Sequential changes to a 76-residue minibinder against a MarR family transcriptional regulator

The target is a DNA-binding MarR family transcriptional regulator from the Terrabacteria group, possibly one domain of the full protein.

Target sequence: MLVSEAVYALGQRGVPATVNAIAHEIGIDQSGASRLIKSATAAGYVVMAASAADGRLREASLTLAGRTMLDQAHRWQEEIFDQLTTGWSEKKRRDFQQAMTDLMDRSYAMEA

Starting binder sequence: SLSPSFRQAMAILFYGSEERFEEAKPVFEAYGKGEISLVELFEALIEIARKAGDESYSDRRIEDLKAAVEELKEEE

Every structure, contact and binding effect described here was computed, and none has been measured.

The first candidate carries three changes to the starting design: Phe28→Ile and Gly32→Phe in helix 2, and Arg61→Tyr in helix 4. Phe28 packs against target Leu84, Thr85, Trp88 and Phe96. Gly32 makes a hydrogen bond to target Lys92 through its own backbone, and the Arg61 side chain hydrogen-bonds to target Ser107 and lies against Tyr108. The combination is predicted to be strongly deleterious, and the starting design remains the template. The model does not settle on a trustworthy placement for this variant, so its new contacts cannot be read and the loss cannot be assigned to any one change.

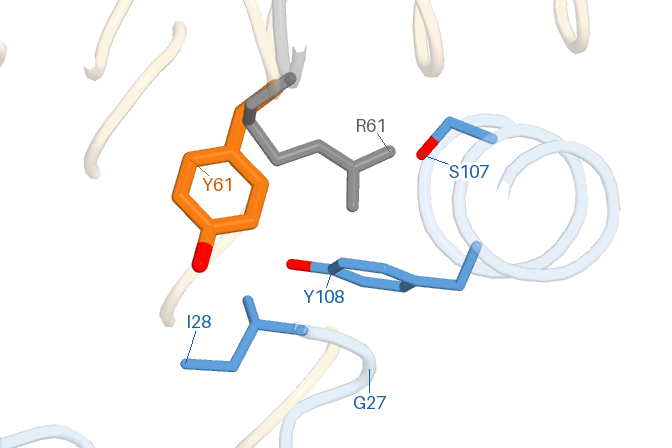
Arg61→Tyr, with the old side chain in gray, the new one in orange and target residues including Ser107 and Tyr108 in blue; the variant is laid onto the earlier design's pose. Each close-up shows one of several predicted models, with close polar atoms joined by dashes; the text goes by what most predictions agree on, which may be fewer bonds.

The next candidate has one change, Phe21→Val in helix 2. Phe21 packs against target Ile80, Gln83 and Leu84. The change is predicted to be neutral, and the template stays as it is. Val21 keeps Ile80 and Leu84, gives up Gln83 and reaches Trp76. Both side chains are hydrophobic, which probably explains why the smaller one is tolerated.

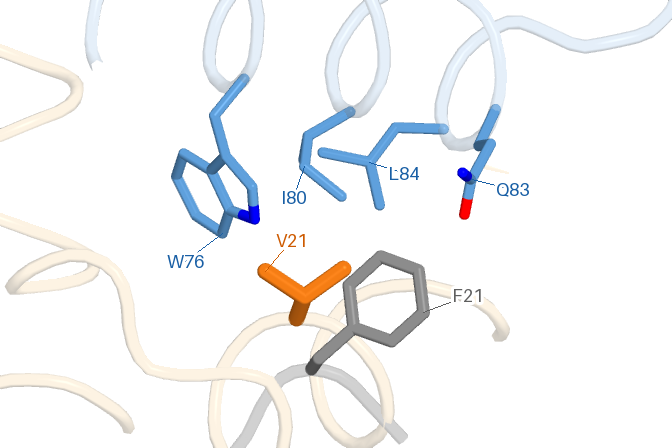
Phe21→Val beside target Trp76, Ile80, Gln83 and Leu84.

Two changes come together in the third candidate: Gln8→Met in helix 1 and Gly32→Asn in helix 2. Gln8 makes only loose contact with target Leu2, Ile26, Met104 and Tyr108, while Gly32 offers its backbone hydrogen bond to Lys92. The pair is predicted to bind better, so both changes enter the template. Met8 now packs on target Glu5, Ala6 and Glu25. Asn32 keeps the backbone bond, adds one from its side chain to Lys92 and rests on Trp88. Extra contact at both sites may contribute, but the two effects cannot be separated.

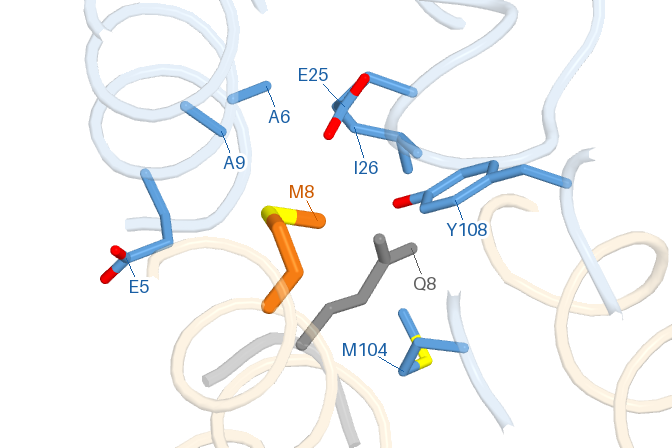
Gln8→Met, with target residues including Glu5, Ala6, Glu25 and Ile26.

Ser5→Asp in helix 1 and Glu75→Leu in helix 4 follow. Ser5 packs on target Thr101 and hydrogen-bonds to Asp105; Glu75 forms a salt bridge with target Arg106. Together they are predicted to be neutral, and the template is unchanged. Asp5 gains a salt bridge with target Arg13 but sits near the like charges of Glu25 and Asp105, while Leu75 has little contact with Arg106. Gains and losses of charge pairing may roughly cancel.

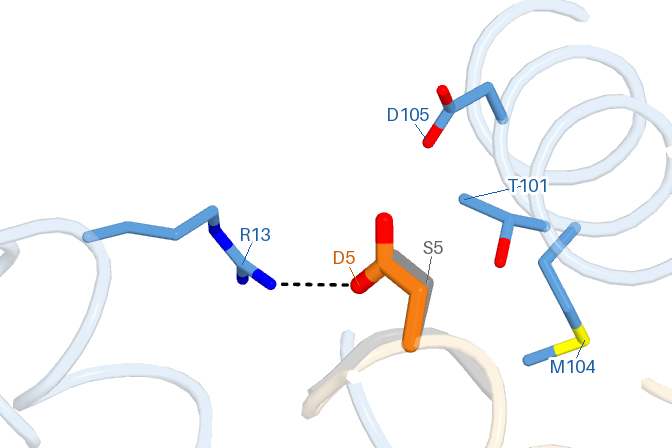
Ser5→Asp, with target Arg13, Thr101, Met104 and Asp105.

Ile12→Gln, also in helix 1, is a single change. Ile12 lies at the edge of the contact, only grazing target Leu2, Ile26 and Met104. The model rates the swap as neutral, and the template is kept. The Gln12 side chain packs on Leu2 and Ile26 and hydrogen-bonds to the backbone of Ile26, but contacts elsewhere are lost, including a salt bridge between binder Arg61 and target Glu111. The local gain is probably offset by these losses.

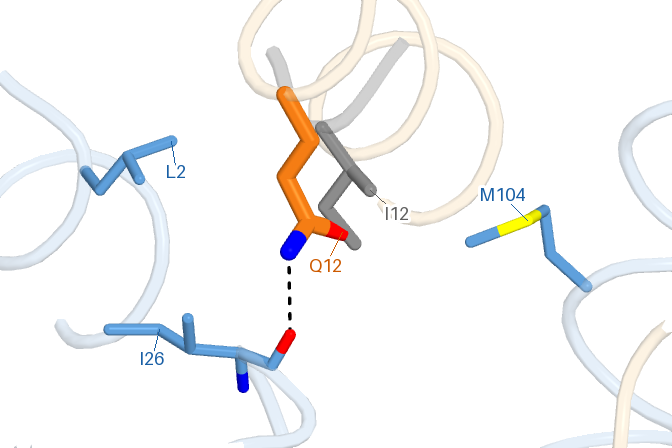
Ile12→Gln near target Leu2, Ile26 and Met104.

The next candidate combines Phe28→Ile in helix 2 with Glu75→Asn in helix 4. In the template, Phe28 packs on target Leu84, Thr85, Trp88 and Phe96, and Glu75 pairs with Arg106. This candidate is predicted to bind worse and is set aside. Ile28 retains only Leu84 and Trp88, and Asn75 makes little contact with Arg106. The smaller, non-aromatic side chain at position 28 is a likely contributor, though the loss of charge at 75 cannot be excluded.

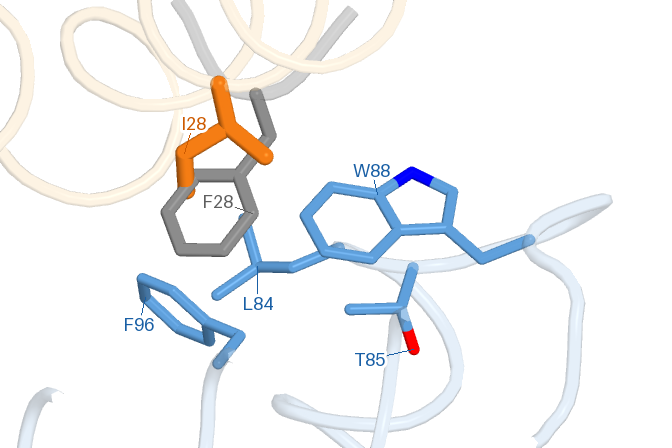
Phe28→Ile, with target Leu84, Thr85, Trp88 and Phe96.

Ser56→Lys falls in the loop before helix 4, where Ser56 has only slight contact with target Ile28. Its predicted effect is neutral, leaving the template in place. Lys56 is hardly more engaged, coming loosely near Ile28 and Arg35. A site with so little contact on either side of the change probably has little influence, and Arg35, also positively charged, offers lysine no favorable partner.

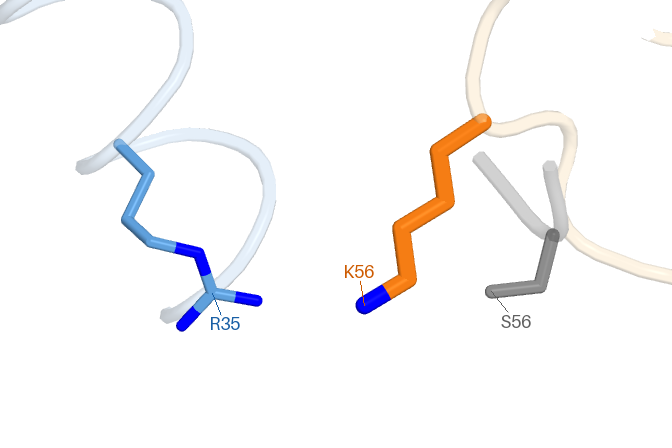
Ser56→Lys and target Arg35.

In helix 4, Asp64→Lys replaces a side chain that packs on target Ser107 and Glu111, with its negative charge close to that of Glu111. This single change is predicted to be beneficial, and Lys64 joins the template. The lysine makes only loose contact with Ser107, Met110, Glu111 and Ala112, with no salt bridge in the model. Removing the repulsion between like charges is the most plausible reason.

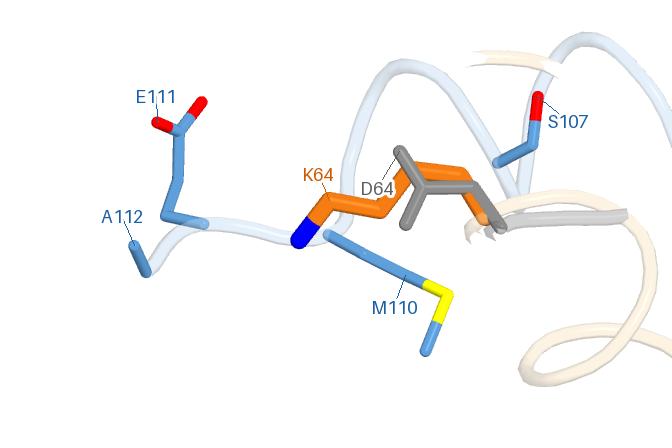
Asp64→Lys, with target Ser107, Met110, Glu111 and Ala112.

Ala68→Leu is one turn further along helix 4. Ala68 packs on target Leu103, Arg106, Ser107 and Met110. The substitution is predicted to be neutral, so alanine stays in the template. Leu68 touches the same four residues, while neighboring Ala67 and Glu71 lose packing contacts. The larger side chain may simply take over contact that its neighbors had supplied.

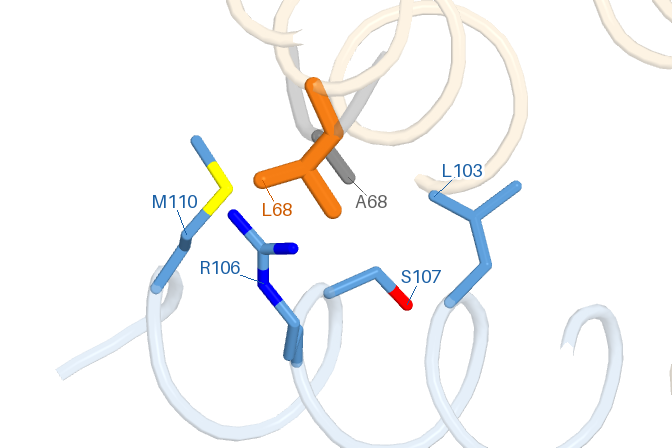
Ala68→Leu against target Leu103, Arg106, Ser107 and Met110.

Ala68→Leu returns in a candidate that also has Leu13→Ile in helix 1 and Phe21→Val in helix 2. Leu13 packs on target Met100; Phe21 and Ala68 have the contacts already described. The trio is predicted to bind better, and all three changes are carried forward. Ile13 touches Met100 only lightly, Val21 again reaches Trp76, and Leu68 keeps its four neighbors. Binder Phe14 and Glu18 also gain contact with Trp76. Since Phe21→Val and Ala68→Leu were each neutral alone on earlier templates, the benefit may depend on the combination or on Ile13, which has not been examined alone.

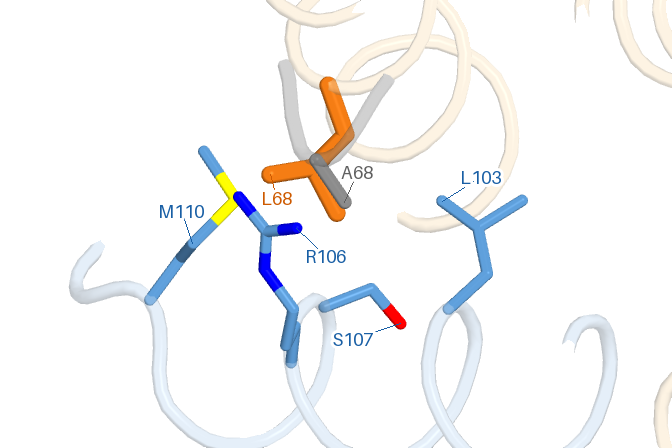
Ala68→Leu, with target Leu103, Arg106, Ser107 and Met110, in the candidate that also carries Leu13→Ile and Phe21→Val.

Ser58→Ile changes the loop just before helix 4. The Ser58 side chain hydrogen-bonds to the backbone of target Ile26 and packs against that residue. The change is predicted to be deleterious, and serine is retained. Ile58 has no lasting contact with the target, and the backbone pairing of neighboring Asp59 with target Gly27 is lost as well. Isoleucine's side chain cannot hydrogen-bond, which probably accounts for at least part of the loss.

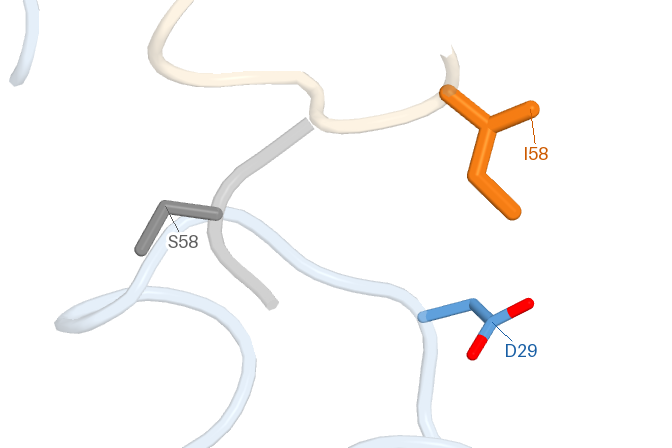
Ser58→Ile near target Asp29, with the old binder laid onto the new pose.

Met8→Trp alters a helix 1 residue that packs on target Glu5, Ala6, Glu25 and Ile26. It is predicted to be strongly deleterious, and Met8 stays. The contacts do not explain this: Trp8 keeps all four neighbors and adds a hydrogen bond to Glu25. Its bulk may carry a cost that the contacts do not show.

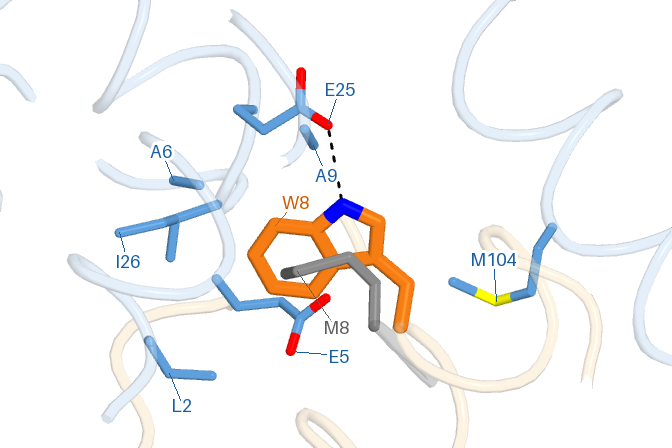
Met8→Trp, with target residues including Glu5, Ala6, Glu25 and Ile26.

Glu18→Lys in helix 2 is paired with Tyr57→His in the loop before helix 4. Glu18 hydrogen-bonds to target Trp76, and Tyr57 packs on target Leu2 and Leu36. The pair is predicted to be neutral, and the template does not change. Lys18 has no steady partner and His57 keeps only Leu2. These lost contacts seem to matter little, perhaps because both lie at the margin of the interface.

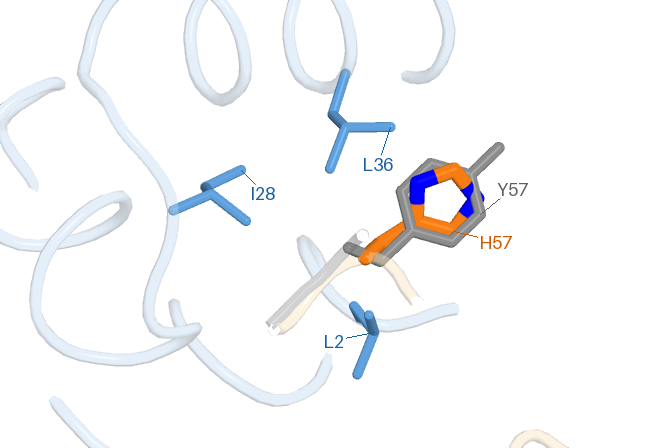
Tyr57→His, with target Leu2, Ile28 and Leu36.

Tyr57→His appears again, now with Asp59→Ile at the start of helix 4. Asp59 pairs backbone to backbone with target Gly27. This version is predicted to bind worse and is not adopted. His57 shifts to target Ile26 and Ile28, while Ile59 has no steady contact and the Gly27 pairing disappears. As His57 was tolerated alongside Lys18, Ile59 is the likelier cause, though it is not isolated here.

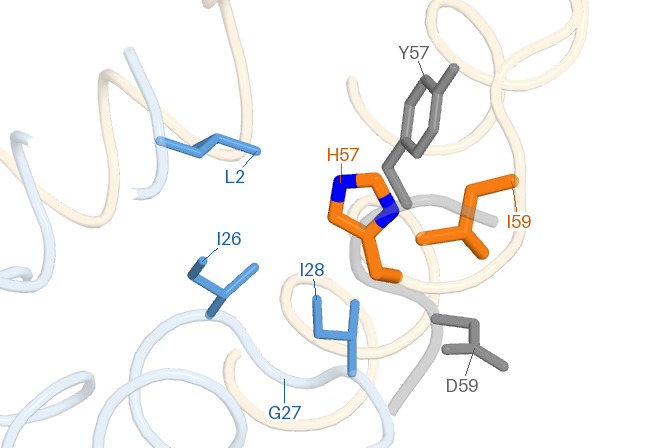
Tyr57→His and Asp59→Ile, with target Leu2, Ile26, Gly27 and Ile28, and the old binder laid onto the new pose.

Three changes follow: Leu2→Met near the N-terminus, Glu18→Lys in helix 2 and Val69→Ala in helix 4. Leu2 packs on target Glu78 and Gln97, Glu18 bonds to Trp76, and Val69 only grazes Leu103. The set is predicted to be neutral, and the template holds. Met2 exchanges Gln97 for Gln77 and Phe81 while keeping Glu78; Lys18 and Ala69 have no steady contact. Methionine is hydrophobic like leucine, which may be why position 2 accepts it.

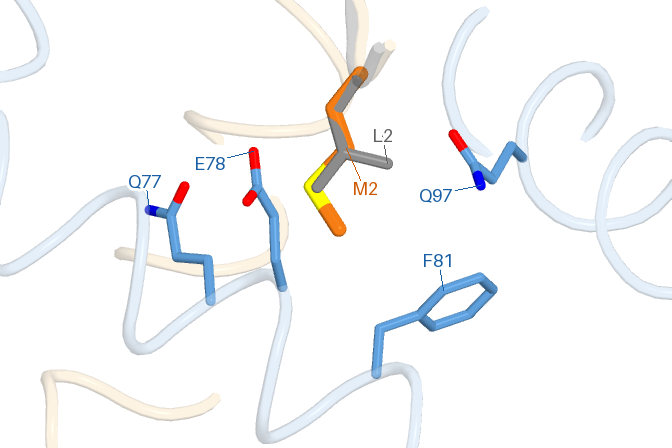
Leu2→Met, with target Gln77, Glu78, Phe81 and Gln97.

Phe42→Leu in helix 3 comes with Leu72→Glu in helix 4. Phe42 packs on target Phe96, Ala99, Met100 and Leu103, whereas Leu72 barely meets Leu103 and Arg106. Their joint effect is predicted to be neutral, so neither is carried forward. Leu42 keeps only Phe96 and Met100. Glu72 forms a salt bridge with Arg106, but Glu71 loses its own, so one charge pair appears to replace another.

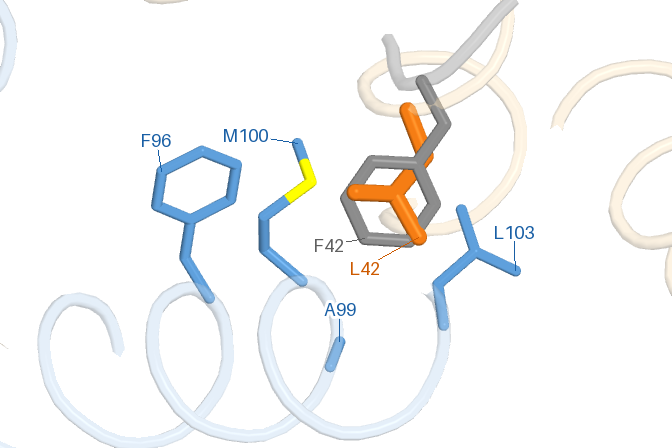
Phe42→Leu, with target Phe96, Ala99, Met100 and Leu103.

Asp59→Ile is next combined with Val69→Ala, both in helix 4. Asp59 has its backbone pairing with target Gly27, and Val69 touches Leu103 lightly. The pair is predicted to be deleterious, and the template is retained. Ile59 again has no steady contact and the Gly27 pairing is gone, while Ala69 still grazes Leu103. Val69→Ala was tolerated in an earlier combination, so suspicion again falls on Ile59, possibly because a hydrophobic side chain replaces a charged one without finding a partner.

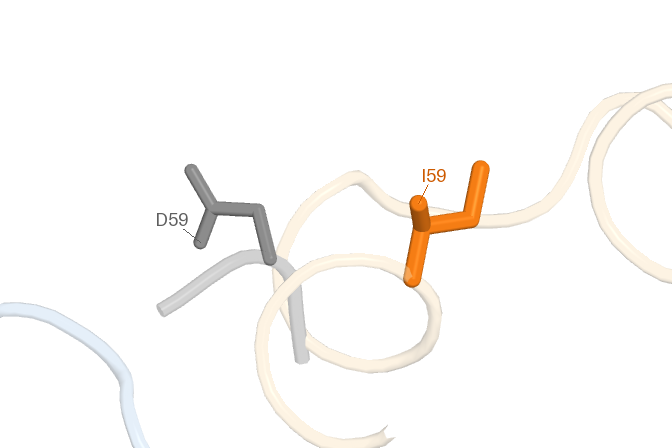
Asp59→Ile, with the old binder laid onto the new pose and no target residue close enough to be drawn.

The best design overall is therefore the template formed by Leu13→Ile, Phe21→Val and Ala68→Leu on top of Gln8→Met, Gly32→Asn and Asp64→Lys. It is predicted to bind far better than the starting design.

Final binder sequence: SLSPSFRMAMAIIFYGSEERVEEAKPVFEAYNKGEISLVELFEALIEIARKAGDESYSDRRIEKLKALVEELKEEE

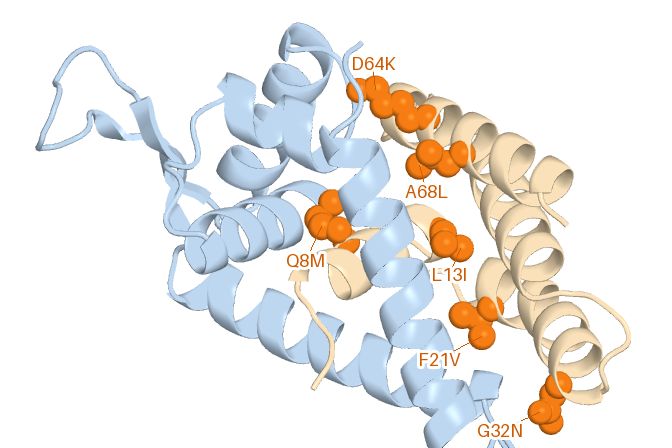
The whole final complex, with the target in pale blue, the binder in pale orange and the side chains that differ from the start shown as orange spheres.

For this target, the predictions favor a binder with a hydrophobic core and selective polar contacts around it. Phe6, Met10 and Phe14 in helix 1, with Phe28 in helix 2 and Phe42 in helix 3, cover the surface around target Ile80, Phe81, Leu84, Phe96 and Met100. An aromatic residue looks preferable at 28, since isoleucine appears in two unfavorable combinations, but it was never isolated. Valine suffices at 21, and leucine at 42 was tolerated alongside another change. At position 8, methionine is favored over tryptophan; its advantage over glutamine was seen only together with Asn32.

Near target Ile26 and Gly27, position 58 favors a small side chain that can hydrogen-bond, and isoleucine is best avoided. Asp59 also looks worth keeping, although its replacement was always accompanied by another change. Asn32 suits the area around Lys92 and Trp88, with the same reservation about its partner Met8.

In helix 4, the clearest lesson is at position 64, where lysine is favored over aspartate near Glu111: avoid placing negative charge there. Leucine at 68 is acceptable and belongs to the best combination, but brought no gain alone. Glu71 can pair with target Arg106. Arg61 contacts Ser107 and Tyr108 and is a sensible residue to keep, though its only replacement came within a failed trio. Positions 12 and 56 appear permissive, so changes there are expected to matter less than preserving the core and the polar contacts.